# Reading a Binder Interface on a PadR-Family Regulator

## The target and its site

The target is a PadR family transcriptional regulator from the TACK group of archaea; the sequence used here may be only one domain of it. Proteins of this family typically bind DNA through a winged helix-turn-helix fold.

Target sequence: MGKPLERLKYSITLNNLWLYIIKLVKEKPMYSREIHKMIKEKFNIKTDIITVYSVLYRLEKGGFIKRSGNYRKYYELTEKGEKEFQEGLKVLENILIMLK

The binder is a minibinder of 93 residues, built from four helices.

Starting design: EVEDYLEELIENVLDVIASDNPEEKKKNLREFRGSIERFEKFQREKGNLSAKQIIKLIRRILKEEYGFNDKQIKQFMKRLKKVLREMAEFENQ

Predicted starting complex, target first:
Amino acid sequence: MGKPLERLKYSITLNNLWLYIIKLVKEKPMYSREIHKMIKEKFNIKTDIITVYSVLYRLEKGGFIKRSGNYRKYYELTEKGEKEFQEGLKVLENILIMLK
Amino acid sequence: EVEDYLEELIENVLDVIASDNPEEKKKNLREFRGSIERFEKFQREKGNLSAKQIIKLIRRILKEEYGFNDKQIKQFMKRLKKVLREMAEFENQ
Repeated sequence: MGKPLERLKYSITLNNLWLYIIKLVKEKPMYSREIHKMIKEKFNIKTDIITVYSVLYRLEKGGFIKRSGNYRKYYELTEKGEKEFQEGLKVLENILIMLK
Repeated sequence: EVEDYLEELIENVLDVIASDNPEEKKKNLREFRGSIERFEKFQREKGNLSAKQIIKLIRRILKEEYGFNDKQIKQFMKRLKKVLREMAEFENQ
């Protein structure tokens, strides 16, 4: 009963954390610890910094965000990342339309 | 100050942990070595912290700035030791 809904929640949050990370970075450049803090505060998604950092690392490697700074690294959204985010929103919107 | 250098060390450890392949790991170990060298220079010029004091500061930063709980801190310190050994092995090549 709660198991299918919990799997859905996991799939659209923790298993696709990049959506929430890009939403945050889109607003302004951010440090990794700020992103981790804001994921909980803004989206009520419980996760740890190591998980967040792993996603950030992969997003940067793929060119969806850009990493800068000498000592403390901060992240900025790229054009590629913006396009990917908008396509992601379209996917979610179409799925909702199809199921209603 | 000292916290800035330690935050750099922490994030470079996270980069090593996140590495997907040997070439990326080598690059990230080299970056970590650079952050160690910068911290060592700072210590020679302005610092006088013991290893105990440095570990205490790292744990405080992880808890207060990064939001780690005690279990996560313990795991991080274990991974930090591993990364330090890997860096030393890389240097001996």

The site on the target is mostly helical. Ser32, Arg33, Ile49, Ile50, Tyr53, Ser54, Tyr57, Arg58 and Lys61 all sit in helices, Arg67 lies in a strand, and Asn70, Tyr71, Arg72 and Lys73 form a loop. Two features stand out: a run of tyrosines (Tyr53, Tyr57, Tyr71) and a strong positive charge.

The starting binder meets this surface mainly with helix 1. Its Asp4 and Glu7 form salt bridges with the target's Arg72, Tyr5 and Glu8 rest against Tyr71, Leu14 covers Tyr53, and Asp15 pairs with Arg67. In the loop after helix 1, Asp20 reaches Arg58 and Lys61. Helix 2 adds Glu24 and Asn28 at Tyr57, and the helix 3 region adds Glu65, Tyr66 and Phe68 around Arg33, Ile49 and Ile50.

The structures and the outcomes below are all computed, not measured, so an experiment could disagree with any of them. Each variant is compared with the running best, the best design found up to that point.

## Helix 2 and the Tyr57–Lys61 side

The opening variant makes one change, Ser35→Asp, in helix 2 of the binder. It is predicted to be neutral, and the running best stays as it is. Neither the serine nor the aspartate has a steady contact with the target. The added negative charge might have been drawn to so basic a surface, but at this position it finds no lasting partner.

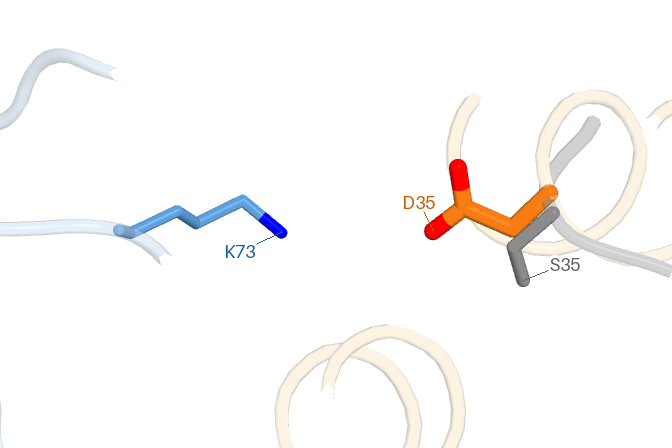
The change Ser35→Asp in the binder, old side chain gray and new one orange, with the target's Lys73 in blue. The close-ups each come from a single predicted structure, whose polar contacts are dashed; the description keeps to bonds found in a majority of the models.

The next variant carries two changes, Glu24→Lys in helix 2 and Tyr66→Thr in helix 3. It ranks worse than the running best and is set aside. Glu24 starts with a hydrogen bond to the target's Tyr57 and a salt bridge to Lys61, while Tyr66 lies against Arg33 and Ile49. The model gives neither new side chain a placement that can be trusted. Lysine facing Lys61 sets like charge against like, and threonine has no aromatic ring, so either change could plausibly contribute. The pair cannot say which matters more.

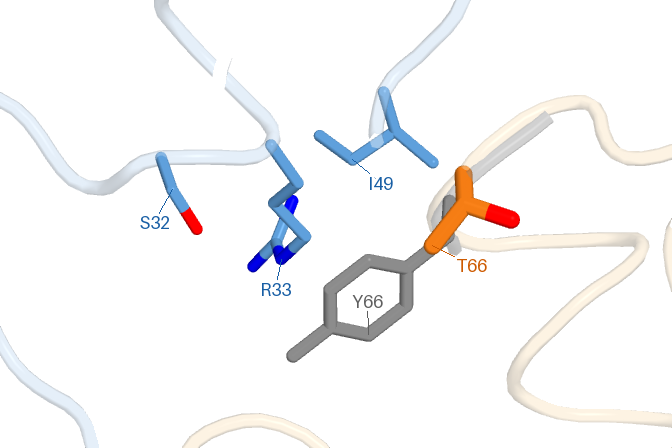
The change Tyr66→Thr, laid onto the earlier design's pose, with the target's Ser32, Arg33 and Ile49.

Glu24→Lys returns in another variant, now beside Glu8→Asp in helix 1. The pair is predicted to be deleterious, and the running best is kept. Glu8 begins against the target's Tyr71, and aspartate keeps its charge on a shorter side chain. At position 24 the charge is again reversed next to Lys61. Neither replacement is placed reliably. The charge clash at position 24 is a reasonable suspect, but the companion change keeps it from being proven.

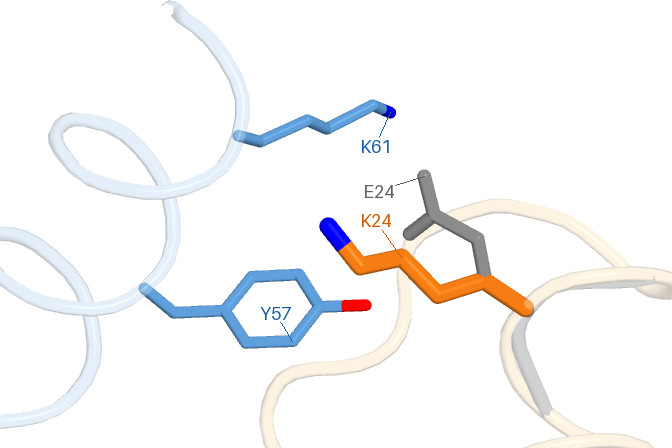
The change Glu24→Lys, laid onto the earlier design's pose, with the target's Tyr57 and Lys61.

A gentler replacement at the same position, Glu24→Gln, comes together with Leu14→Ala in helix 1. This variant also scores below the running best and is not carried forward. Glutamine is close to glutamate in size and can still form hydrogen bonds, but it has no charge with which to pair with Lys61. Alanine, meanwhile, offers the target's Tyr53 far less nonpolar surface than leucine does. Both losses probably hurt, though no trustworthy contacts are modelled for either new residue and their shares remain unknown.

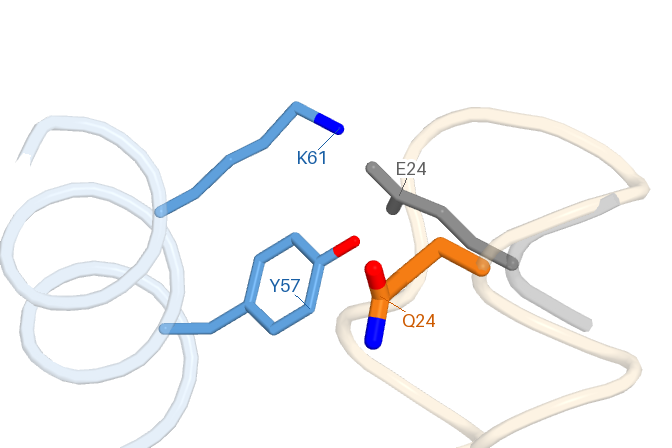
The change Glu24→Gln, with the target's Tyr57 and Lys61.

## Helix 3 and Arg33

Here a single change, Glu65→Leu, is made in helix 3. It is predicted to be beneficial, so Leu65 joins the running best. The contacts do not explain this result. Glu65 forms a salt bridge with the target's Arg33, and leucine, which has no charge, only grazes that arginine. The lesson is a cautious one: a salt bridge visible in a model is not necessarily worth much to the predicted binding.

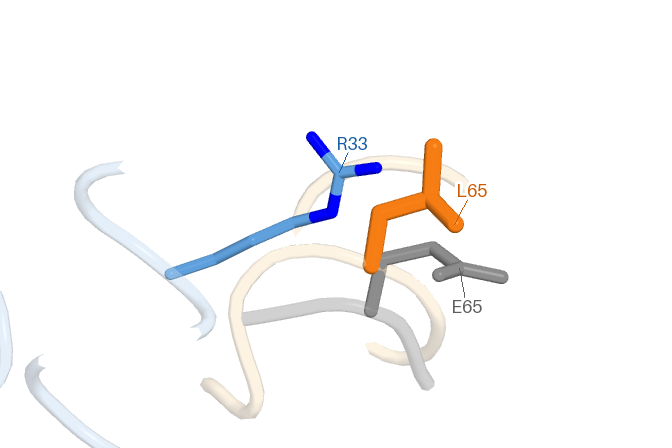
The change Glu65→Leu, with the target's Arg33.

## Helix 1 across Tyr53 and Tyr71

Two tyrosines enter together in the next variant, Glu8→Tyr in helix 1 and Asn28→Tyr in helix 2. It ranks far worse, and the running best is unchanged. Before the changes, Glu8 rests on the target's Tyr71 and Asn28 hydrogen-bonds to Tyr57. Afterward, neither tyrosine has a dependable position. Both are much bulkier than the residues they replace, so crowding is a likely cause, but the variant does not show at which of the two sites.

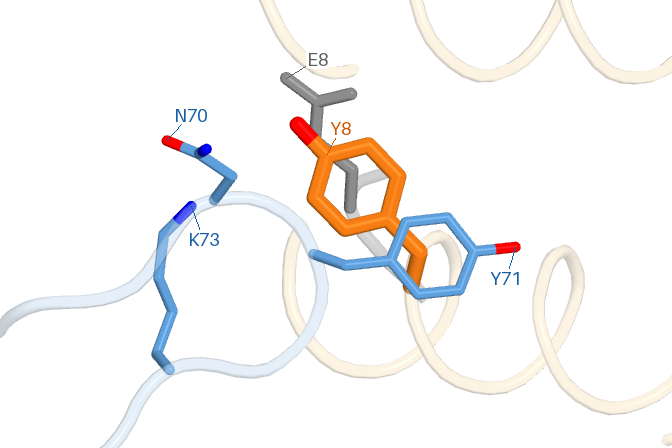
The change Glu8→Tyr, with the target's Asn70, Tyr71 and Lys73.

Next, Glu11→Ala is tested by itself in helix 1. It is inferior by the score and is left out. Glu11 is a busy residue: it hydrogen-bonds to the target's Ser32 and Tyr53, makes a further hydrogen bond to Tyr53 through its own backbone, and lies against Lys73. Alanine's side chain can form no hydrogen bonds and carries no charge, which probably accounts for the loss. Because this change stands alone, the drop can be assigned to position 11.

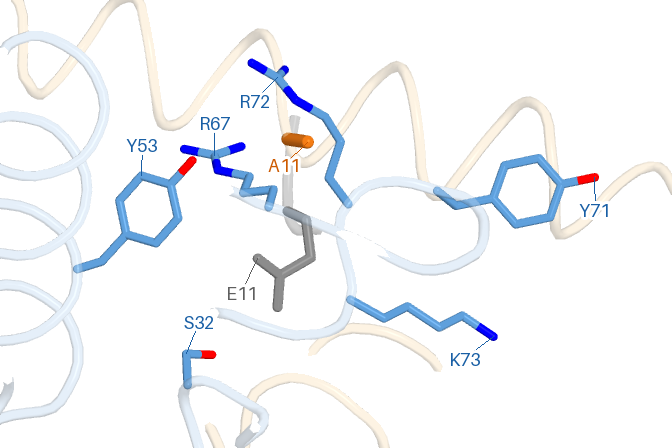
The change Glu11→Ala, with the target's Ser32, Tyr53, Arg67, Tyr71, Arg72 and Lys73.

## Helix 4 and the loop after helix 1

Leu80→Met lies in helix 4, which contributes no contacts to the starting interface. The variant scores level with the running best, which is retained. Neither side chain has a steady contact with the target, and the two are similar in size and both nonpolar, so a flat result is unsurprising.

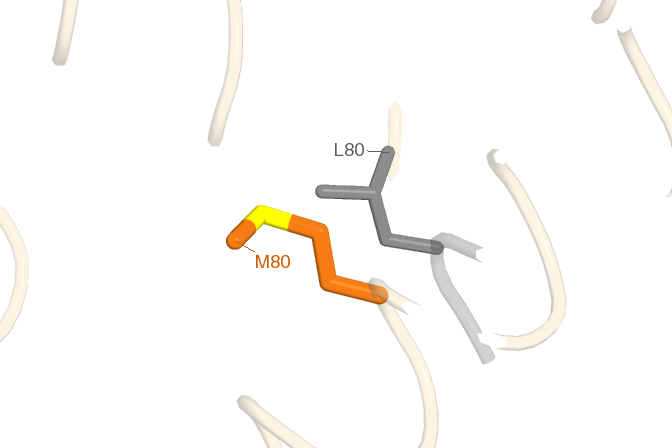
The change Leu80→Met in helix 4 of the binder, with no target residue close enough to be drawn.

The next variant combines Asp20→Glu, in the loop after helix 1, with Glu24→Ala in helix 2. It is predicted to be damaging, and neither change is kept. Asp20 starts with salt bridges to the target's Arg58 and Lys61, and Glu24 with its bonds to Tyr57 and Lys61. Glutamate at position 20 preserves the charge, whereas alanine at position 24 removes both charge and hydrogen-bonding ability. That makes position 24 the likelier source of trouble, but the modelled contacts are too uncertain to settle it.

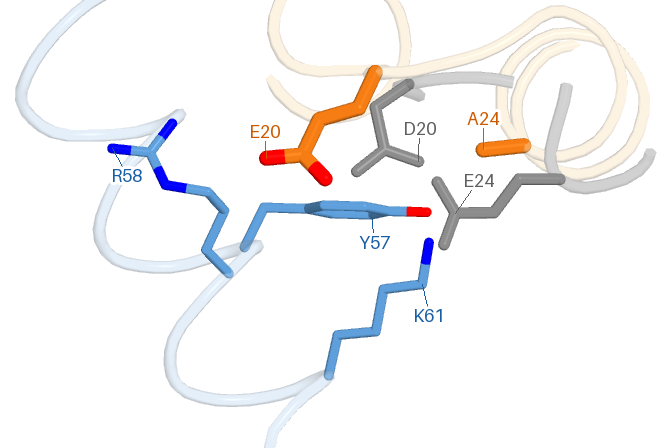
The changes Asp20→Glu and Glu24→Ala, with the target's Tyr57, Arg58 and Lys61.

## The end of helix 1 at Tyr57

Ala18 sits near the end of helix 1, touching the target's Tyr57 and hydrogen-bonding to Arg58 through its backbone. The variant Ala18→Asp ranks far worse than the running best and is dropped. No reliable placement emerges for the aspartate. A charged side chain probably pays a price for being set against the ring of Tyr57, and the nearby Arg58 evidently does not make up for it in the prediction.

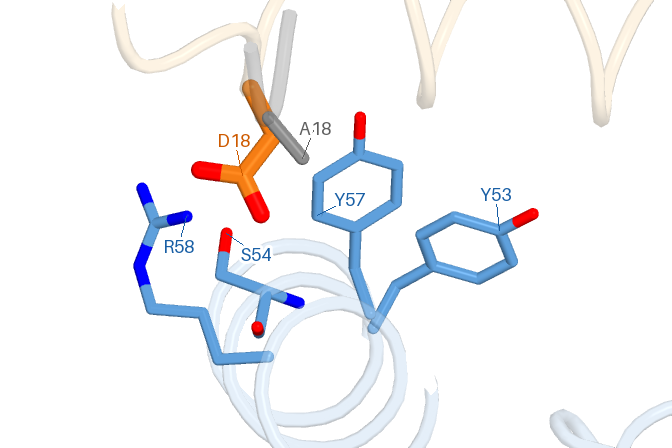
The change Ala18→Asp, laid onto the earlier design's pose, with the target's Tyr53, Ser54, Tyr57 and Arg58.

The same position is changed again in Ala18→Leu, this time together with Phe32→Leu in helix 2. The pair ranks far better, and both changes enter the running best. Leu18 now covers the target's Tyr53, Ser54 and Tyr57, where alanine reached only Tyr57. Other contacts appear as well: Asp4 against Arg72, Glu11 against Tyr53 and Leu65 against Arg33. Residue 32 has no steady target contact before or after. The larger nonpolar surface at position 18 is thus the visible reason, although Phe32→Leu is never tested alone and may also contribute.

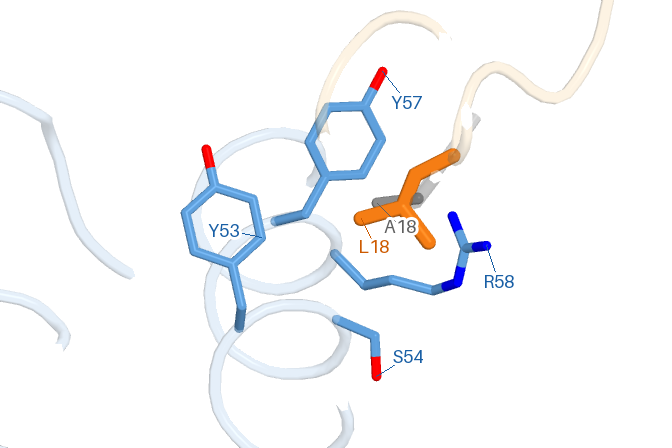
The change Ala18→Leu, with the target's Tyr53, Ser54, Tyr57 and Arg58.

## The start of helix 1 at Arg72

Asp4→Pro falls near the beginning of helix 1. By the score it is neutral, and the running best keeps its aspartate. Asp4 touches the target's Tyr71 and Arg72 and forms a salt bridge with the latter; proline keeps only the contact with Tyr71. The uncharged ring cannot pair with arginine, yet the prediction hardly registers the loss. This salt bridge seems to add little.

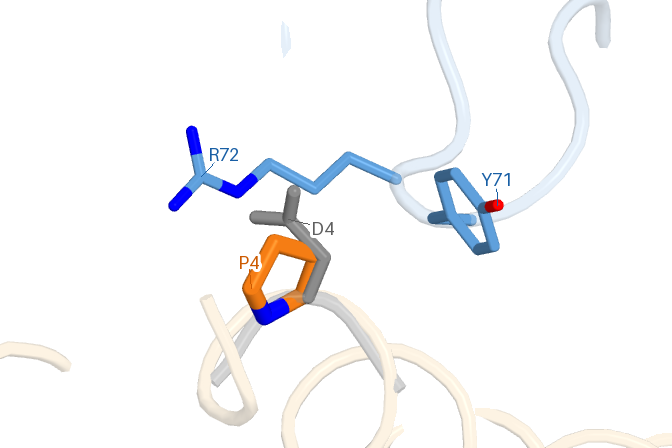
The change Asp4→Pro, with the target's Tyr71 and Arg72.

Asp4→Pro then reappears alongside Asp20→Glu. This variant is tolerated, with no real movement in rank, and the running best stands. Pro4 now makes only slight contact with the target's Tyr71 and Arg72. Glu20 keeps both salt bridges, to Arg58 and Lys61, as its unchanged charge would suggest. In this background, then, the longer acid at position 20 appears acceptable, which adds to the suspicion that Glu24→Ala is the harmful half of the earlier pair.

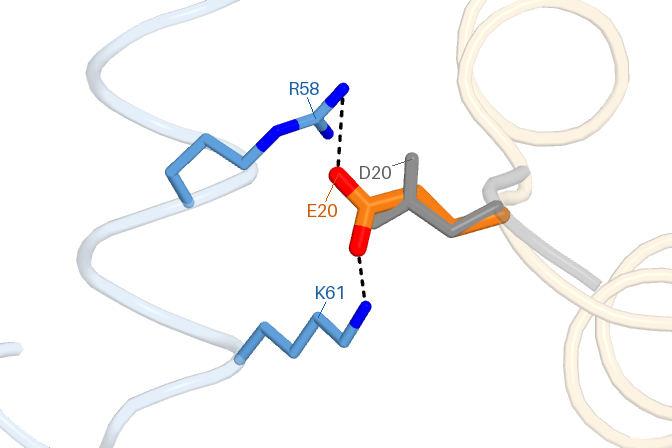
The change Asp20→Glu, with the target's Arg58 and Lys61.

## The middle of helix 1 at Tyr53 and Arg67

Leu14→Phe is a single change in the middle of helix 1. It neither gains nor loses appreciably in rank, so the running best remains. Both side chains rest on the target's Tyr53. Leucine and phenylalanine are both large and nonpolar, and either seems able to cover that tyrosine.

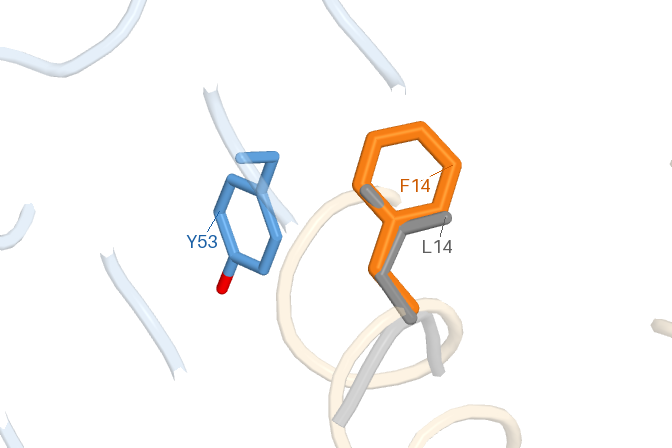
The change Leu14→Phe, with the target's Tyr53.

Ser19→Ile is made in the loop that follows helix 1. The variant is predicted to be strongly damaging and goes no further. Oddly, the local contact grows: serine only brushes the target's Tyr57, while isoleucine rests firmly on it. Elsewhere, however, Asp4 loses its contact with Arg72, Glu11 its packing on Tyr53 and Asp15 its packing on Tyr57. The bulkier side chain may disturb how helix 1 sits, costing more than it adds.

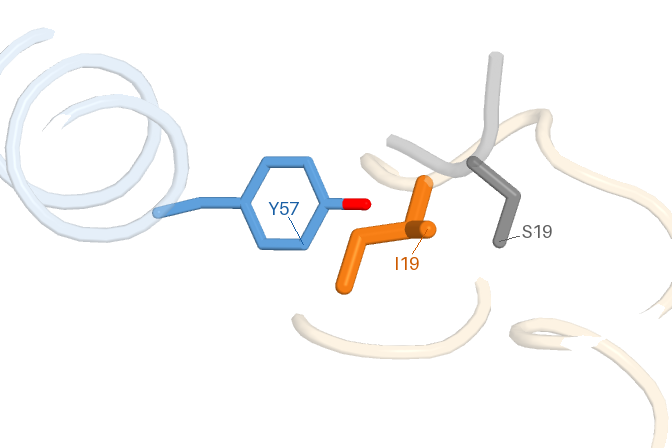
The change Ser19→Ile, with the target's Tyr57.

Asp15→Asn is a very small change in helix 1, nearly identical in size. Even so, it ranks far worse, and the aspartate is retained. Asparagine keeps the hydrogen bond to the target's Tyr53 and the packing on Tyr53 and Tyr57. What disappears is the salt bridge to Arg67, since asparagine is neutral. With so little else altered, the negative charge is the most likely reason this position matters.

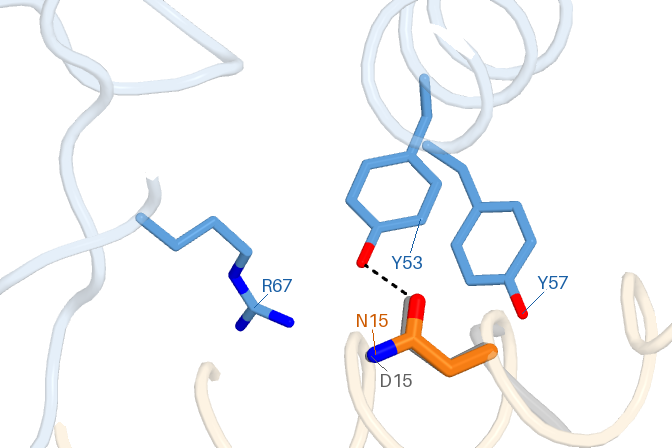
The change Asp15→Asn, with the target's Tyr53, Tyr57 and Arg67.

## The Tyr71 loop

Glu8→Gly removes an entire side chain from helix 1. The variant ranks better than the running best, and Gly8 is carried forward. Glu8 packs on the target's Tyr71 and forms a salt bridge with Lys73; glycine makes only faint contact with Tyr71, Arg72 and Lys73. Asp4 also loses its packing on Arg72. In exchange, the side chain of Glu11 gains a hydrogen bond to the backbone of Lys73, and that of Arg38 gains one to the backbone of Asn70. Losing bulk at position 8 may let the neighbors approach the loop, though glycine often weakens a helix and the contacts give only a partial account.

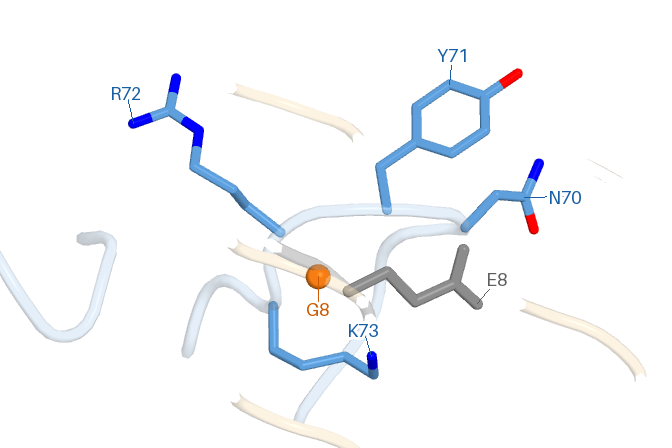
The change Glu8→Gly, with the target's Asn70, Tyr71, Arg72 and Lys73.

Arg38→Tyr, in helix 2, tests one of those new contacts. It comes out even with the running best, which is not replaced. Arginine hydrogen-bonds to the backbone of the target's Asn70 and packs on Tyr71. Tyrosine gives up the first contact but still packs on Tyr71 and hydrogen-bonds to it. One polar contact appears to stand in for the other.

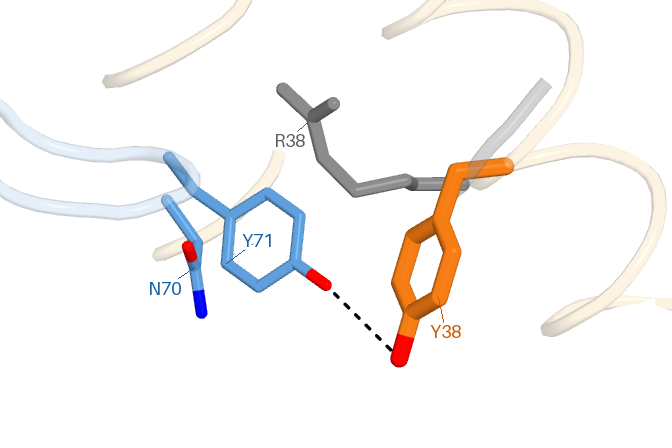
The change Arg38→Tyr, with the target's Asn70 and Tyr71.

Arg38→Tyr is also paired with Leu14→Phe. Together they score below the running best and are not adopted. Phe14 still covers the target's Tyr53 but no longer touches Ile50, and Tyr38 packs on Tyr71 without a hydrogen bond to it or to Asn70. Each change is neutral when made singly, although Leu14→Phe was judged before Gly8 arrived. The fewer contacts fit the lower rank, but the cost belongs to the pair.

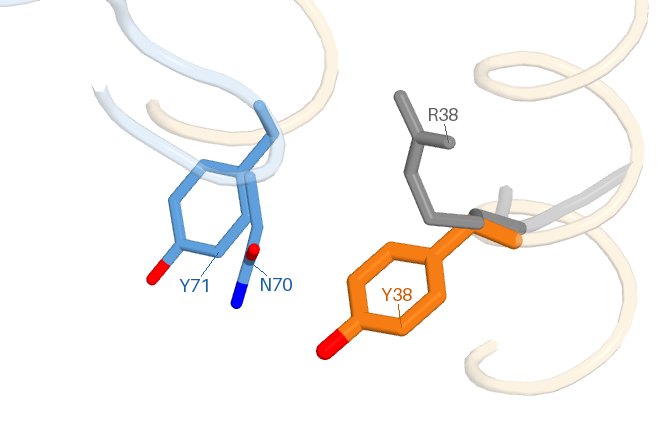
The change Arg38→Tyr in the variant that also carries Leu14→Phe, with the target's Asn70 and Tyr71.

## The assembled interface

The overall best is the design that gained Glu8→Gly. It differs from the start by four changes, Glu8→Gly, Ala18→Leu, Phe32→Leu and Glu65→Leu, and it ranks far better than the start. Its modelled interface is confident. Leu14 and Leu18 cover the target's Ile50, Tyr53, Ser54 and Tyr57, while Asp15, Asp20 and Glu24 pair with Arg67, Arg58 and Lys61. Glu11 spans Ser32, Tyr53 and Lys73, Arg38 holds the Asn70 end of the loop, and Leu65 and Tyr66 rest on Arg33.

Final design: EVEDYLEGLIENVLDVILSDNPEEKKKNLRELRGSIERFEKFQREKGNLSAKQIIKLIRRILKELYGFNDKQIKQFMKRLKKVLREMAEFENQ

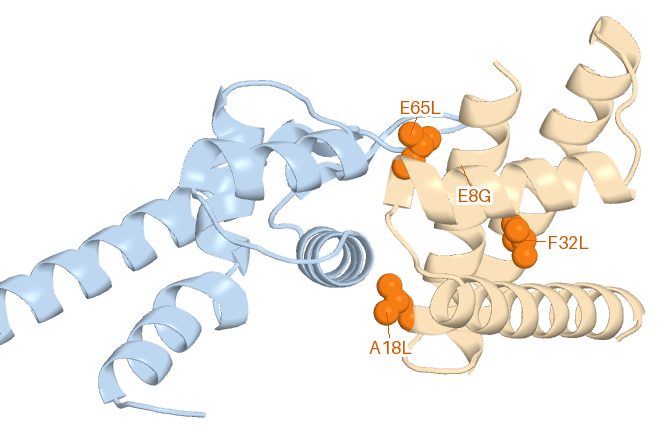
The whole final complex, with the target in pale blue, the binder in pale orange and the side chains that differ from the start as orange spheres.

## What this target wants from a binder

The predictions favor a helix 1 that combines nonpolar cover for the tyrosines with well-placed negative charge. Position 18 favors a large nonpolar side chain against Tyr53 and Tyr57 and rejects aspartate, with the small doubt that leucine arrived there alongside Phe32→Leu. Position 14 accepts leucine or phenylalanine over Tyr53, though phenylalanine does less well when combined with Arg38→Tyr.

Acid matters most clearly at position 15, where losing the charge opposite Arg67 is heavily penalized, and at position 11, where alanine is a plain loss. Position 24 probably needs its glutamate near Tyr57 and Lys61: lysine, glutamine and alanine all appear in worse variants, but always with a companion change. Position 20 appears to accept either acid opposite Arg58 and Lys61.

Not every charged contact deserves protection. The acids at positions 4, 8 and 65 can each be replaced without a predicted loss, and at 8 and 65 the replacements, glycine and leucine, rank better. Position 38 can be arginine or tyrosine beside Tyr71.

What the predictions advise against is reversing charge near Lys61, placing a charge against Tyr57 from position 18, and adding bulk at position 19, even where that bulk makes a new contact. Tyrosines at positions 8 and 28 are also best avoided together, since neither was tried alone. A sound habit follows for this site: judge a change by what happens to the whole interface, not only by the contact it makes itself.